Interviewer: The target is a bacterial HEAT repeat domain-containing protein, possibly just one domain of it, and the binder is an antibody Fv.

Target sequence: MKQSKQPEGLISVLLDSTAEFGDRHDAAMDLAAYDEPAAEQALLRIALDMSSDGELADEAGHSLWETWRRKGRHDADLVARMHPEARKFFEKPSLS

Starting binder: VH: EVQLVESGGGLVKPGGSLKLSCAASGFTFSDLHMSWVRQTPEKRLEWVAMIRHDGSKKYYPDSVKGRFTISRDNAKNTLYLQMSSLRSEDTAMYYCAREKFSGTLGYWGQGTLVTVSS VL: DIQMTQSPASQSASLGESVTITCLASQTIVLFVAWYQQKPGKSPQLLIYATSLLVDGVPSRFSGSGSGTKFSFKISSLQAEDFVSYYCQQSLLNPLTFGGGTKLEIK

The two are predicted to dock like this:
Amino acid sequence: MKQSKQPEGLISVLLDSTAEFGDRHDAAMDLAAYDEPAAEQALLRIALDMSSDGELADEAGHSLWETWRRKGRHDADLVARMHPEARKFFEKPSLS
Amino acid sequence: EVQLVESGGGLVKPGGSLKLSCAASGFTFSDLHMSWVRQTPEKRLEWVAMIRHDGSKKYYPDSVKGRFTISRDNAKNTLYLQMSSLRSEDTAMYYCAREKFSGTLGYWGQGTLVTVSS
Amino acid sequence: DIQMTQSPASQSASLGESVTITCLASQTIVLFVAWYQQKPGKSPQLLIYATSLLVDGVPSRFSGSGSGTKFSFKISSLQAEDFVSYYCQQSLLNPLTFGGGTKLEIK
């Protein structure tokens, strides 16, 4: 059986619709520390889903923004498709 | 034992209406988003509606928007699909489905057949 | 809408062989593909999410990979029960869309 390793464990929690909201929110926050493509993908899935809870989309968007800054990544098409709560981080000057 | 049991399918003429139901058990229904997915006679799978766990948001593809309405009664653990202005291309097996992971459907009912024919 | 073009539509193979099924997305998606198995007369069953992550209980002979627009699903060491139908699904943008399916048949 495949063991949960980070960031796979955090990704699994974030994407699991049955996980406690607080755990999902914390996973979205913690995934900002990982450079693996799968971590970015998980954050993008939440950020690009218009049905996401606004608070979760906000955290995923913030973590994604941190990840893209660190990697030098830019993608205007993806930003245009984001949930409003996630998109706001990409439409304004840096918050720090 | 997650169980999803669809009902309400049948034969209907073009332009007609039909309401599908899905009885859910084995999980806390009010905690989870629900979807309807149909499978056409050509075996194509098409997502046709999603509703948030609390009923606050509903989403449809353009092919059914304005004609189909998803709803839920969390007190009765029941999901609904109201279909109107039915067309021959709406002929399909309609599945009630529950997310397991975001954007993916981990649990499906057995389906209920809707046939739109003159 | 993102169109998923799945190939082949059907594939023959023998027990113990390996097969690969491909899905092409009509535009770049960020590595979010799911794979479903459907046995005759049954509803689809989720096998893989997020391109490569196996649902708990799915045998390790199933795997997924890909990025950008091209995604692959592989079954190693085919078992008798694997000769059924498979569908990809992009799970990135609504509306969620499926590939046309692949029927796997025993030689």

Where is the site?

Designer: It spans helical residues, including S12, L15, Q41, L44 and R45, and loops at D16 to T18 and M50 to D53. Binder residues carry HC or LC, for heavy or light chain, and are numbered sequentially along each; the rest are the target's. Every structure is modelled, and every binding verdict is a prediction from the modelled interface, not a measurement.

Interviewer: Is the first candidate, LC L31I, likely to make the binder stickier?

Designer: No, likely less sticky. This CDR-L1 mutation moves a branch closer to the backbone, but neither version settles into a reliable pose, so contacts cannot explain it.

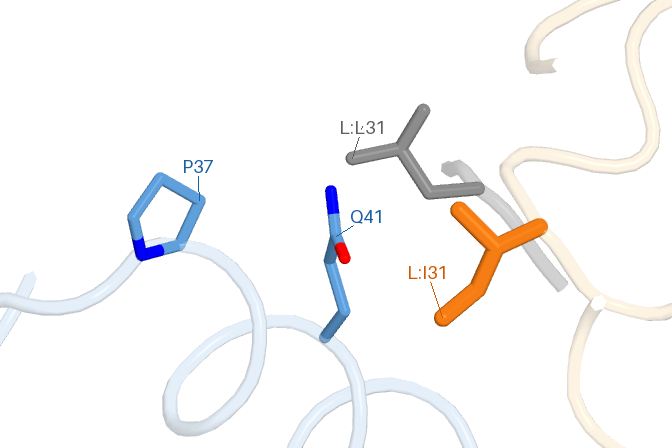
LC L31I near target P37 and Q41, with the old side chain gray, the new one orange and target residues blue. Each close-up shows one of several predicted models, with close polar atoms joined by dashes; the text counts only contacts that most of the models share.

Interviewer: I'm curious whether LC V30Y holds the target more firmly than the best design so far.

Designer: Yes, far more firmly, by prediction. A definite pose emerges, with this CDR-L1 tyrosine lying against Q41 and L44. Its ring plausibly covers helix surface that valine cannot reach. The mutation carries forward.

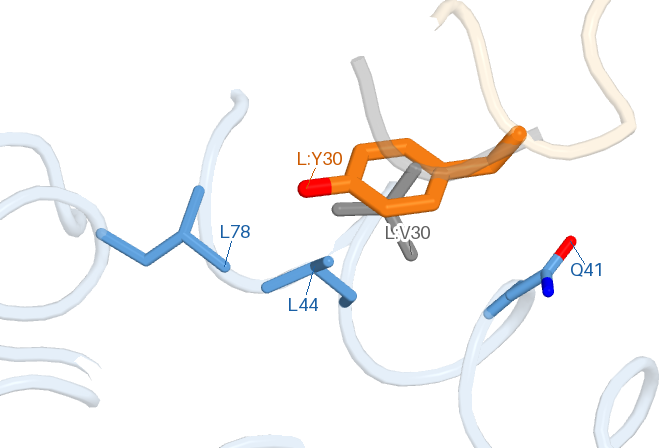
LC V30Y with target Q41, L44 and L78.

Interviewer: Would HC K57I, HC S102A and LC L31I together be preferred for engaging the target?

Designer: Yes, this candidate is predicted to bind better, and all three stay. In CDR-H2, HC I57 only grazes M50 and S51, where lysine hydrogen-bonds to the M50 backbone. In CDR-H3, HC A102 loses serine's extra hydrogen bond to L15 but keeps the backbone-to-backbone one and the packing on R45. LC I31, like leucine, contacts A38 and Q41, while LC Y49 leaves L15. These contacts don't explain the gain, and no single mutation can take credit.

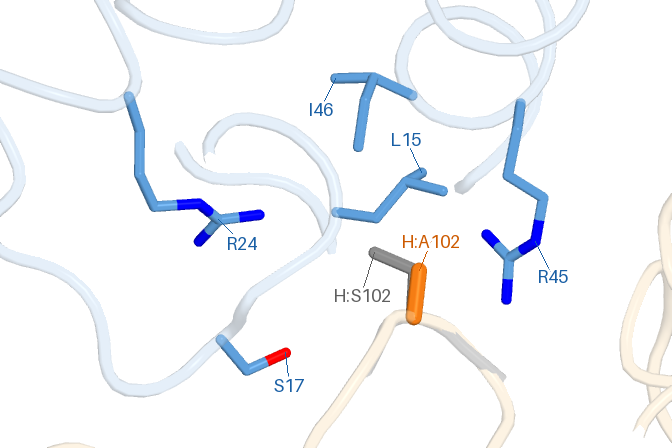
HC S102A with target L15, S17 and R45.

Interviewer: How would you sort LC L93V: stronger binder, weaker binder or no change?

Designer: A much weaker binder, as modelled. Neither residue at this CDR-L3 position touches the target steadily, yet the pose shifts, separating HC R52 from S51 and breaking the hydrogen bond from HC K100 to T18. The effect seems indirect.

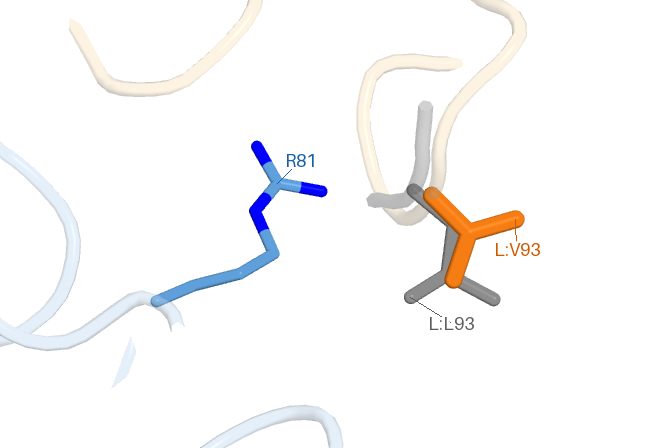
LC L93V near target R81, with the designs superimposed.

Interviewer: Does LC L93F reduce affinity?

Designer: Yes, predicted affinity falls sharply, and no reliable pose remains. With both smaller and larger replacements faring badly, I infer that leucine may support the loop's shape.

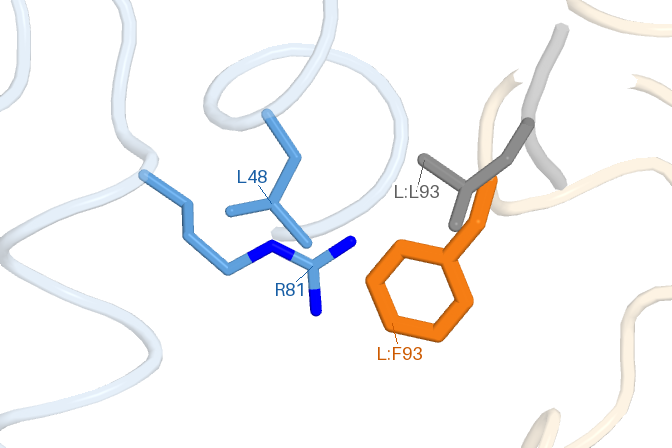
LC L93F near target L48 and R81.

Interviewer: Would LC F32I hurt the binder's grip?

Designer: Yes, it is expected to weaken binding greatly. This CDR-L1 phenylalanine bridges L15, Q41 and R45, whereas isoleucine misses L15. Neighbouring LC I31 loses its A38 contact and its backbone hydrogen bond to Q41. New packing elsewhere, on I11, L15 and L78, apparently cannot compensate.

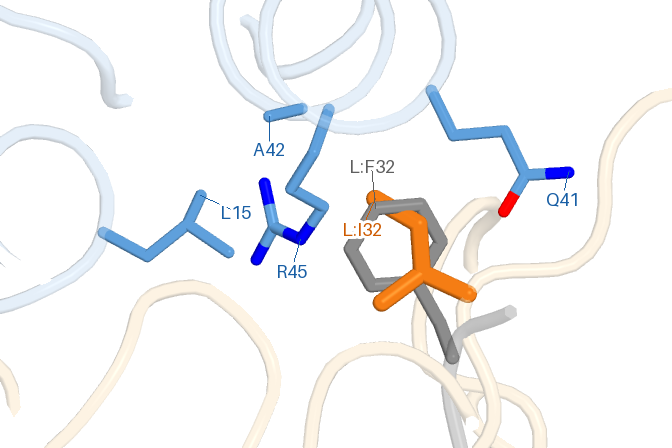
LC F32I with target L15, Q41, A42 and R45.

Interviewer: Is LC Y30N likely to make it stickier?

Designer: No, likely less sticky. The binder sits differently, and asparagine hydrogen-bonds to Q41 instead of packing against Q41 and L44. A small polar group seems a poor substitute for a ring beside that leucine.

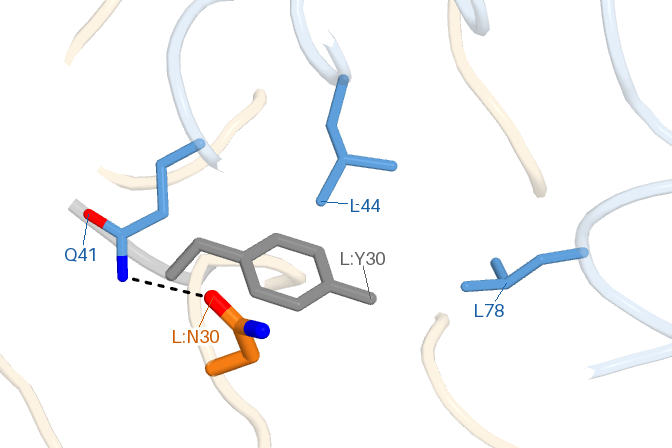
LC Y30N with target Q41, L44 and L78.

Interviewer: Does HC L32F leave the target more firmly bound?

Designer: No, far less firmly in the prediction. This CDR-H1 leucine rests on S17 and T18, while phenylalanine meets M50 in a different pose. The ring may be too bulky for the original spot.

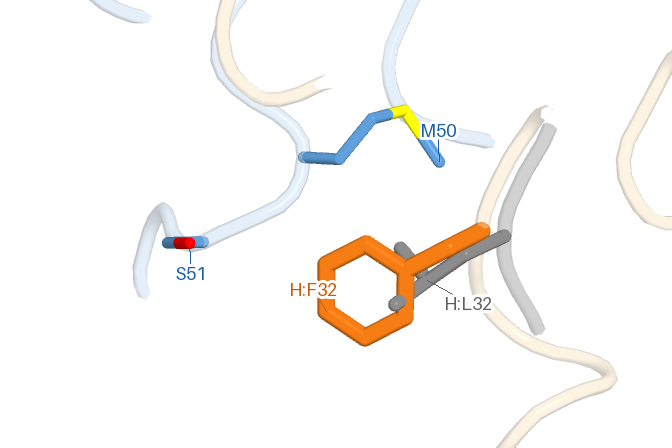
HC L32F near target M50 and S51, with the designs superimposed.

Interviewer: Would HC F101K be preferred over the best design so far?

Designer: No, neither is predicted to bind better, so phenylalanine stays. Lysine preserves this CDR-H3 position's packing on L15 and D16, adding a salt bridge to D16 and hydrogen bonds to S12. However, HC K100 loses its bond to T18 and HC A102 leaves R45. Those losses, and the cost of stripping water from a charge, may cancel the gains.

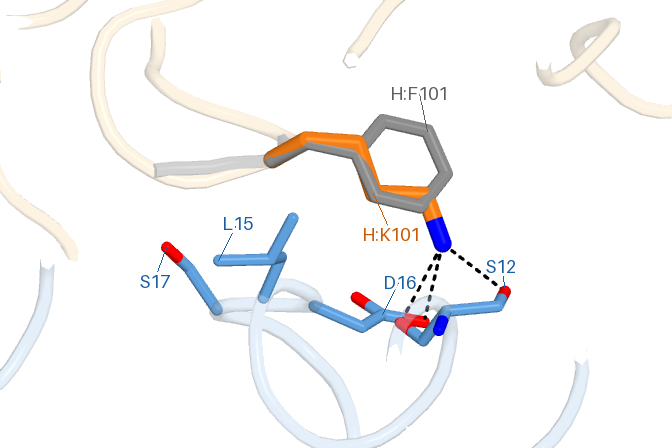
HC F101K with target S12, L15, D16 and S17.

Interviewer: Stronger, weaker or unchanged: HC Y59V with LC F32Y and LC S91R?

Designer: Much weaker, by prediction, with no dependable pose. Beforehand, HC Y59 brushes M50 and S51, LC F32 packs across the helices, and the LC S91 backbone hydrogen-bonds to R45. A new arginine could repel R45, but the three effects cannot be separated.

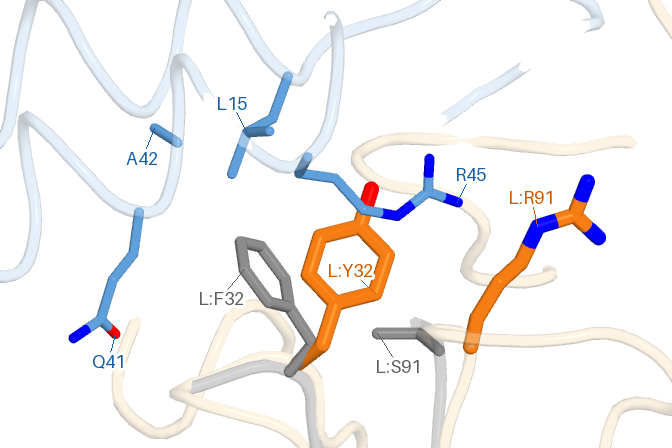
LC F32Y and LC S91R laid onto the earlier pose, with target L15, Q41, A42 and R45.

Interviewer: Do HC H33A, HC T104V and LC N94Y together reduce affinity?

Designer: Yes, computed affinity drops steeply, and the pose becomes uncertain. Alanine removes the HC H33 ring that rests on S51. The other two positions have no steady target contact to begin with, though they could influence loop shape. The cause remains open.

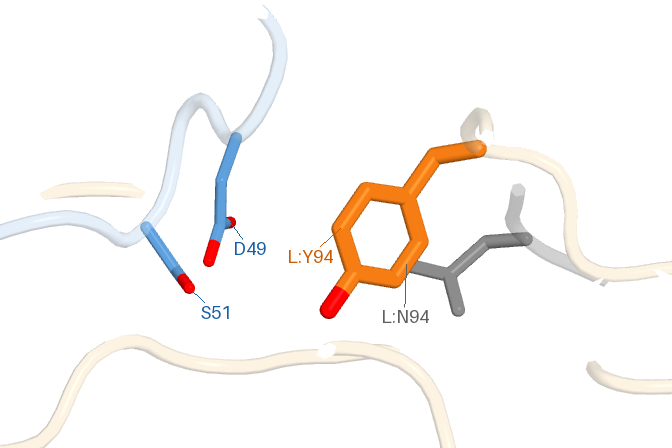
LC N94Y near target D49 and S51.

Interviewer: Would LC F32W hurt the grip?

Designer: Yes, modelled binding weakens greatly. Tryptophan keeps phenylalanine's partners and adds A42, but LC Y30 loses L44 and LC I31 loses its backbone bond to Q41. Isoleucine also breaks that bond, suggesting that phenylalanine's size and shape keep CDR-L1 seated.

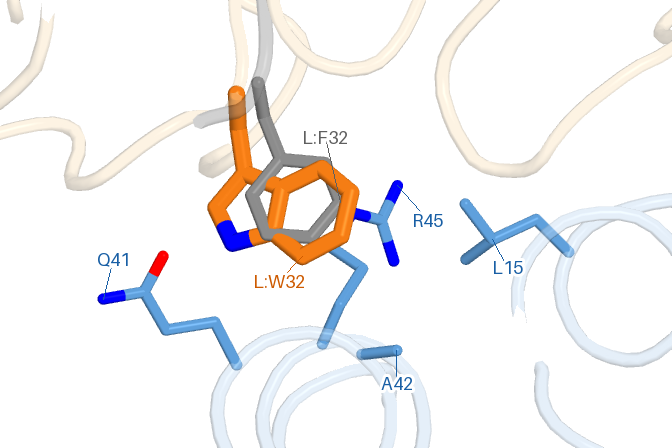
LC F32W with target L15, Q41, A42 and R45.

Interviewer: Are HC E99W, LC Y30R and LC Y49T together likely to make it stickier?

Designer: No, likely far less sticky, and no pose is convincing. They replace the CDR-H3 glutamate bonded to S17, the ring on Q41 and L44, and a framework tyrosine bonded to S12. Any of those losses could matter.

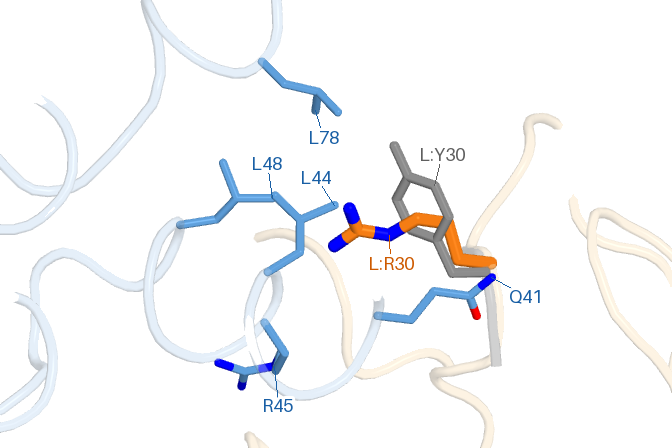
LC Y30R laid onto the earlier pose, with target Q41, L44 and R45.

Interviewer: What about HC Y59V, HC E99P and HC G103K: is the target held more firmly?

Designer: No, far less firmly, the prediction says, again without a settled pose. Proline cannot reproduce glutamate's hydrogen bond to S17, and lysine brings bulk and positive charge where glycine skims R45. Both could disturb CDR-H3, while valine removes a ring near M50 and S51. None is tested alone.

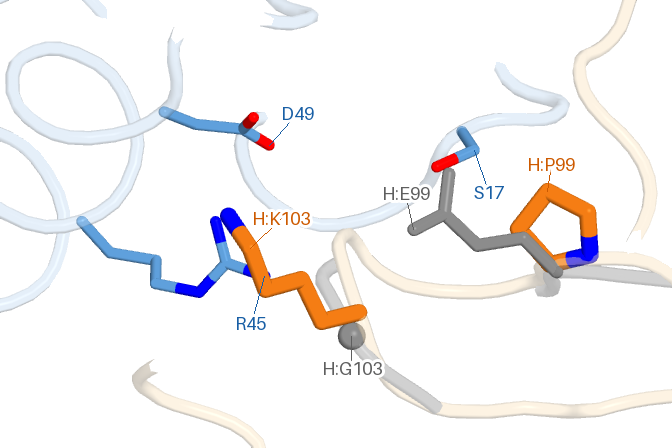
HC G103K and HC E99P laid onto the earlier pose, with target S17, R45 and D49.

Interviewer: Would a candidate with HC I57T, HC E99H and LC Y30I be preferred?

Designer: No, the best design so far is predicted to bind far better. The pose shifts: HC T57 makes no lasting contact, HC H99 gives up S17 and just brushes M50, and LC I30 keeps Q41 but loses L44. LC I31 and LC F32 also shed contacts, so the damage appears spread across both chains.

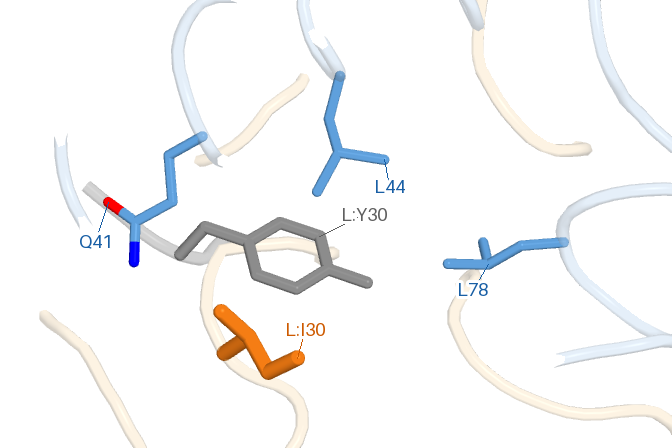
LC Y30I with target Q41, L44 and L78.

Interviewer: Which bin does LC S91Y fall into?

Designer: No real change is predicted, so serine stays. This CDR-L3 position bonds to R45 through its backbone, which tyrosine can do too. The heavy chain gains contacts with S51 and S52, while HC A102 loses its packing on R45.

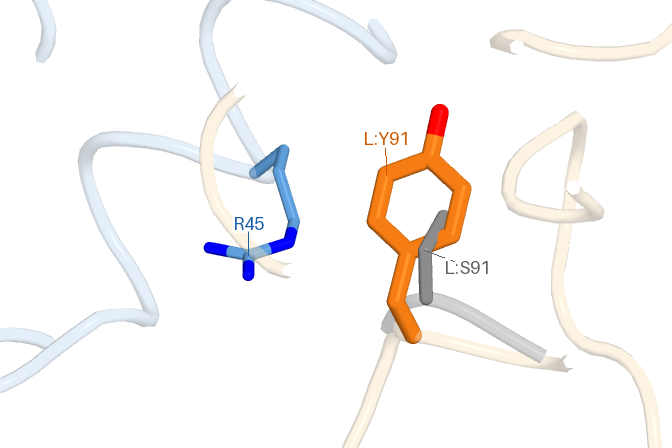
LC S91Y with target R45.

Interviewer: Does HC F101Y reduce affinity?

Designer: No, predicted affinity increases, and the mutation is kept. Tyrosine packs on L15 and D16 as phenylalanine does, with no hydrogen bond evident from its hydroxyl. Elsewhere, LC Y49 gains packing on S12 and L15, and HC R52 bonds to the S52 backbone. The benefit may come from better overall seating.

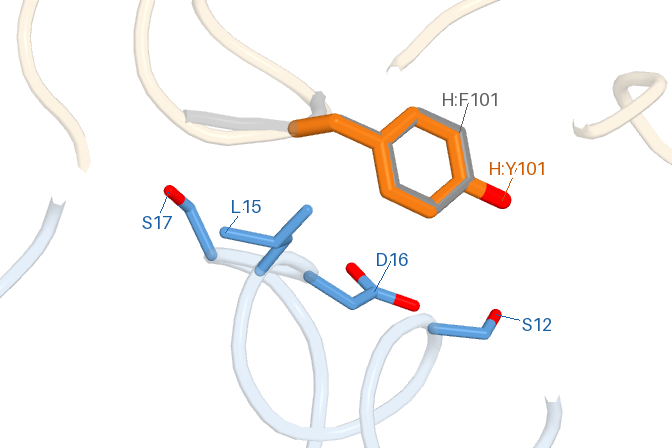
HC F101Y with target S12, L15, D16 and S17.

Interviewer: Would HC L32I, HC I57R and LC F32Y together hurt the grip?

Designer: Yes, binding is expected to weaken greatly. HC I32 keeps T18 but loses S17, and HC R57 abandons S51. LC Y32 retains its packing and adds hydrogen bonds to the Q41 and A42 backbones, but LC I31 loses its hold on A38 and Q41. Even a new salt bridge from HC R52 to D53 does not rescue the combination.

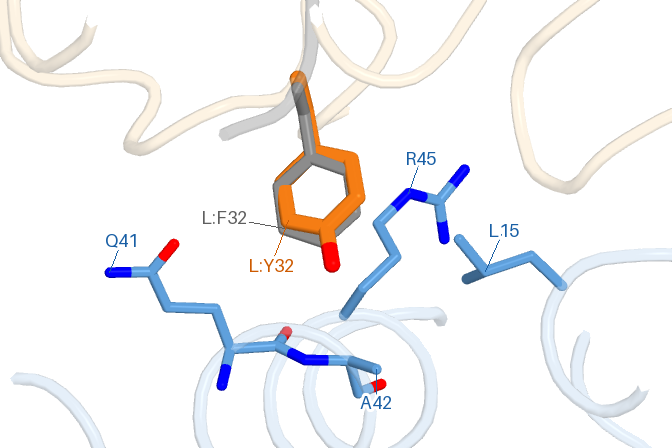
LC F32Y with target L15, Q41, A42 and R45.

Interviewer: Which design comes out best overall?

Designer: The one carrying HC K57I, HC F101Y, HC S102A, LC V30Y and LC L31I. It is predicted to bind far better than the start, with a confidently modelled interface.

Final sequence: VH: EVQLVESGGGLVKPGGSLKLSCAASGFTFSDLHMSWVRQTPEKRLEWVAMIRHDGSIKYYPDSVKGRFTISRDNAKNTLYLQMSSLRSEDTAMYYCAREKYAGTLGYWGQGTLVTVSS VL: DIQMTQSPASQSASLGESVTITCLASQTIYIFVAWYQQKPGKSPQLLIYATSLLVDGVPSRFSGSGSGTKFSFKISSLQAEDFVSYYCQQSLLNPLTFGGGTKLEIK

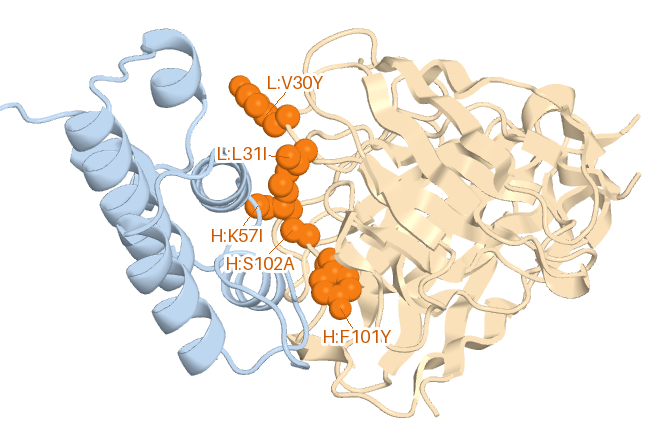
The whole final complex, with the target pale blue, the binder pale orange and side chains that differ from the start as orange spheres.

Interviewer: What does this target want from a binder?

Designer: On the helices, the predictions favor closely fitting rings: tyrosine at LC 30 against Q41 and L44, phenylalanine at LC 32 across L15, Q41 and R45, and tyrosine at HC 101 over L15 and D16. LC Y49 adds a hydrogen bond to S12, and backbone bonds link LC I31 to Q41, LC S91 to R45 and HC A102 to L15.

On the loops, the favored design uses polar partners: HC E99 for S17, HC K100 for D16 and T18, and HC R52 for the S51 and S52 backbones. Beside them, HC L32 packs on S17 and T18, and HC H33 and HC I57 on S51.

The predictions argue against shrinking LC Y30, resizing LC F32, enlarging HC L32 or replacing LC L93, despite its lack of steady contact. Replacing HC E99 also looks risky, though that evidence comes only from combinations. Above all, they disfavor new contacts that come at the price of unseating neighbouring ones.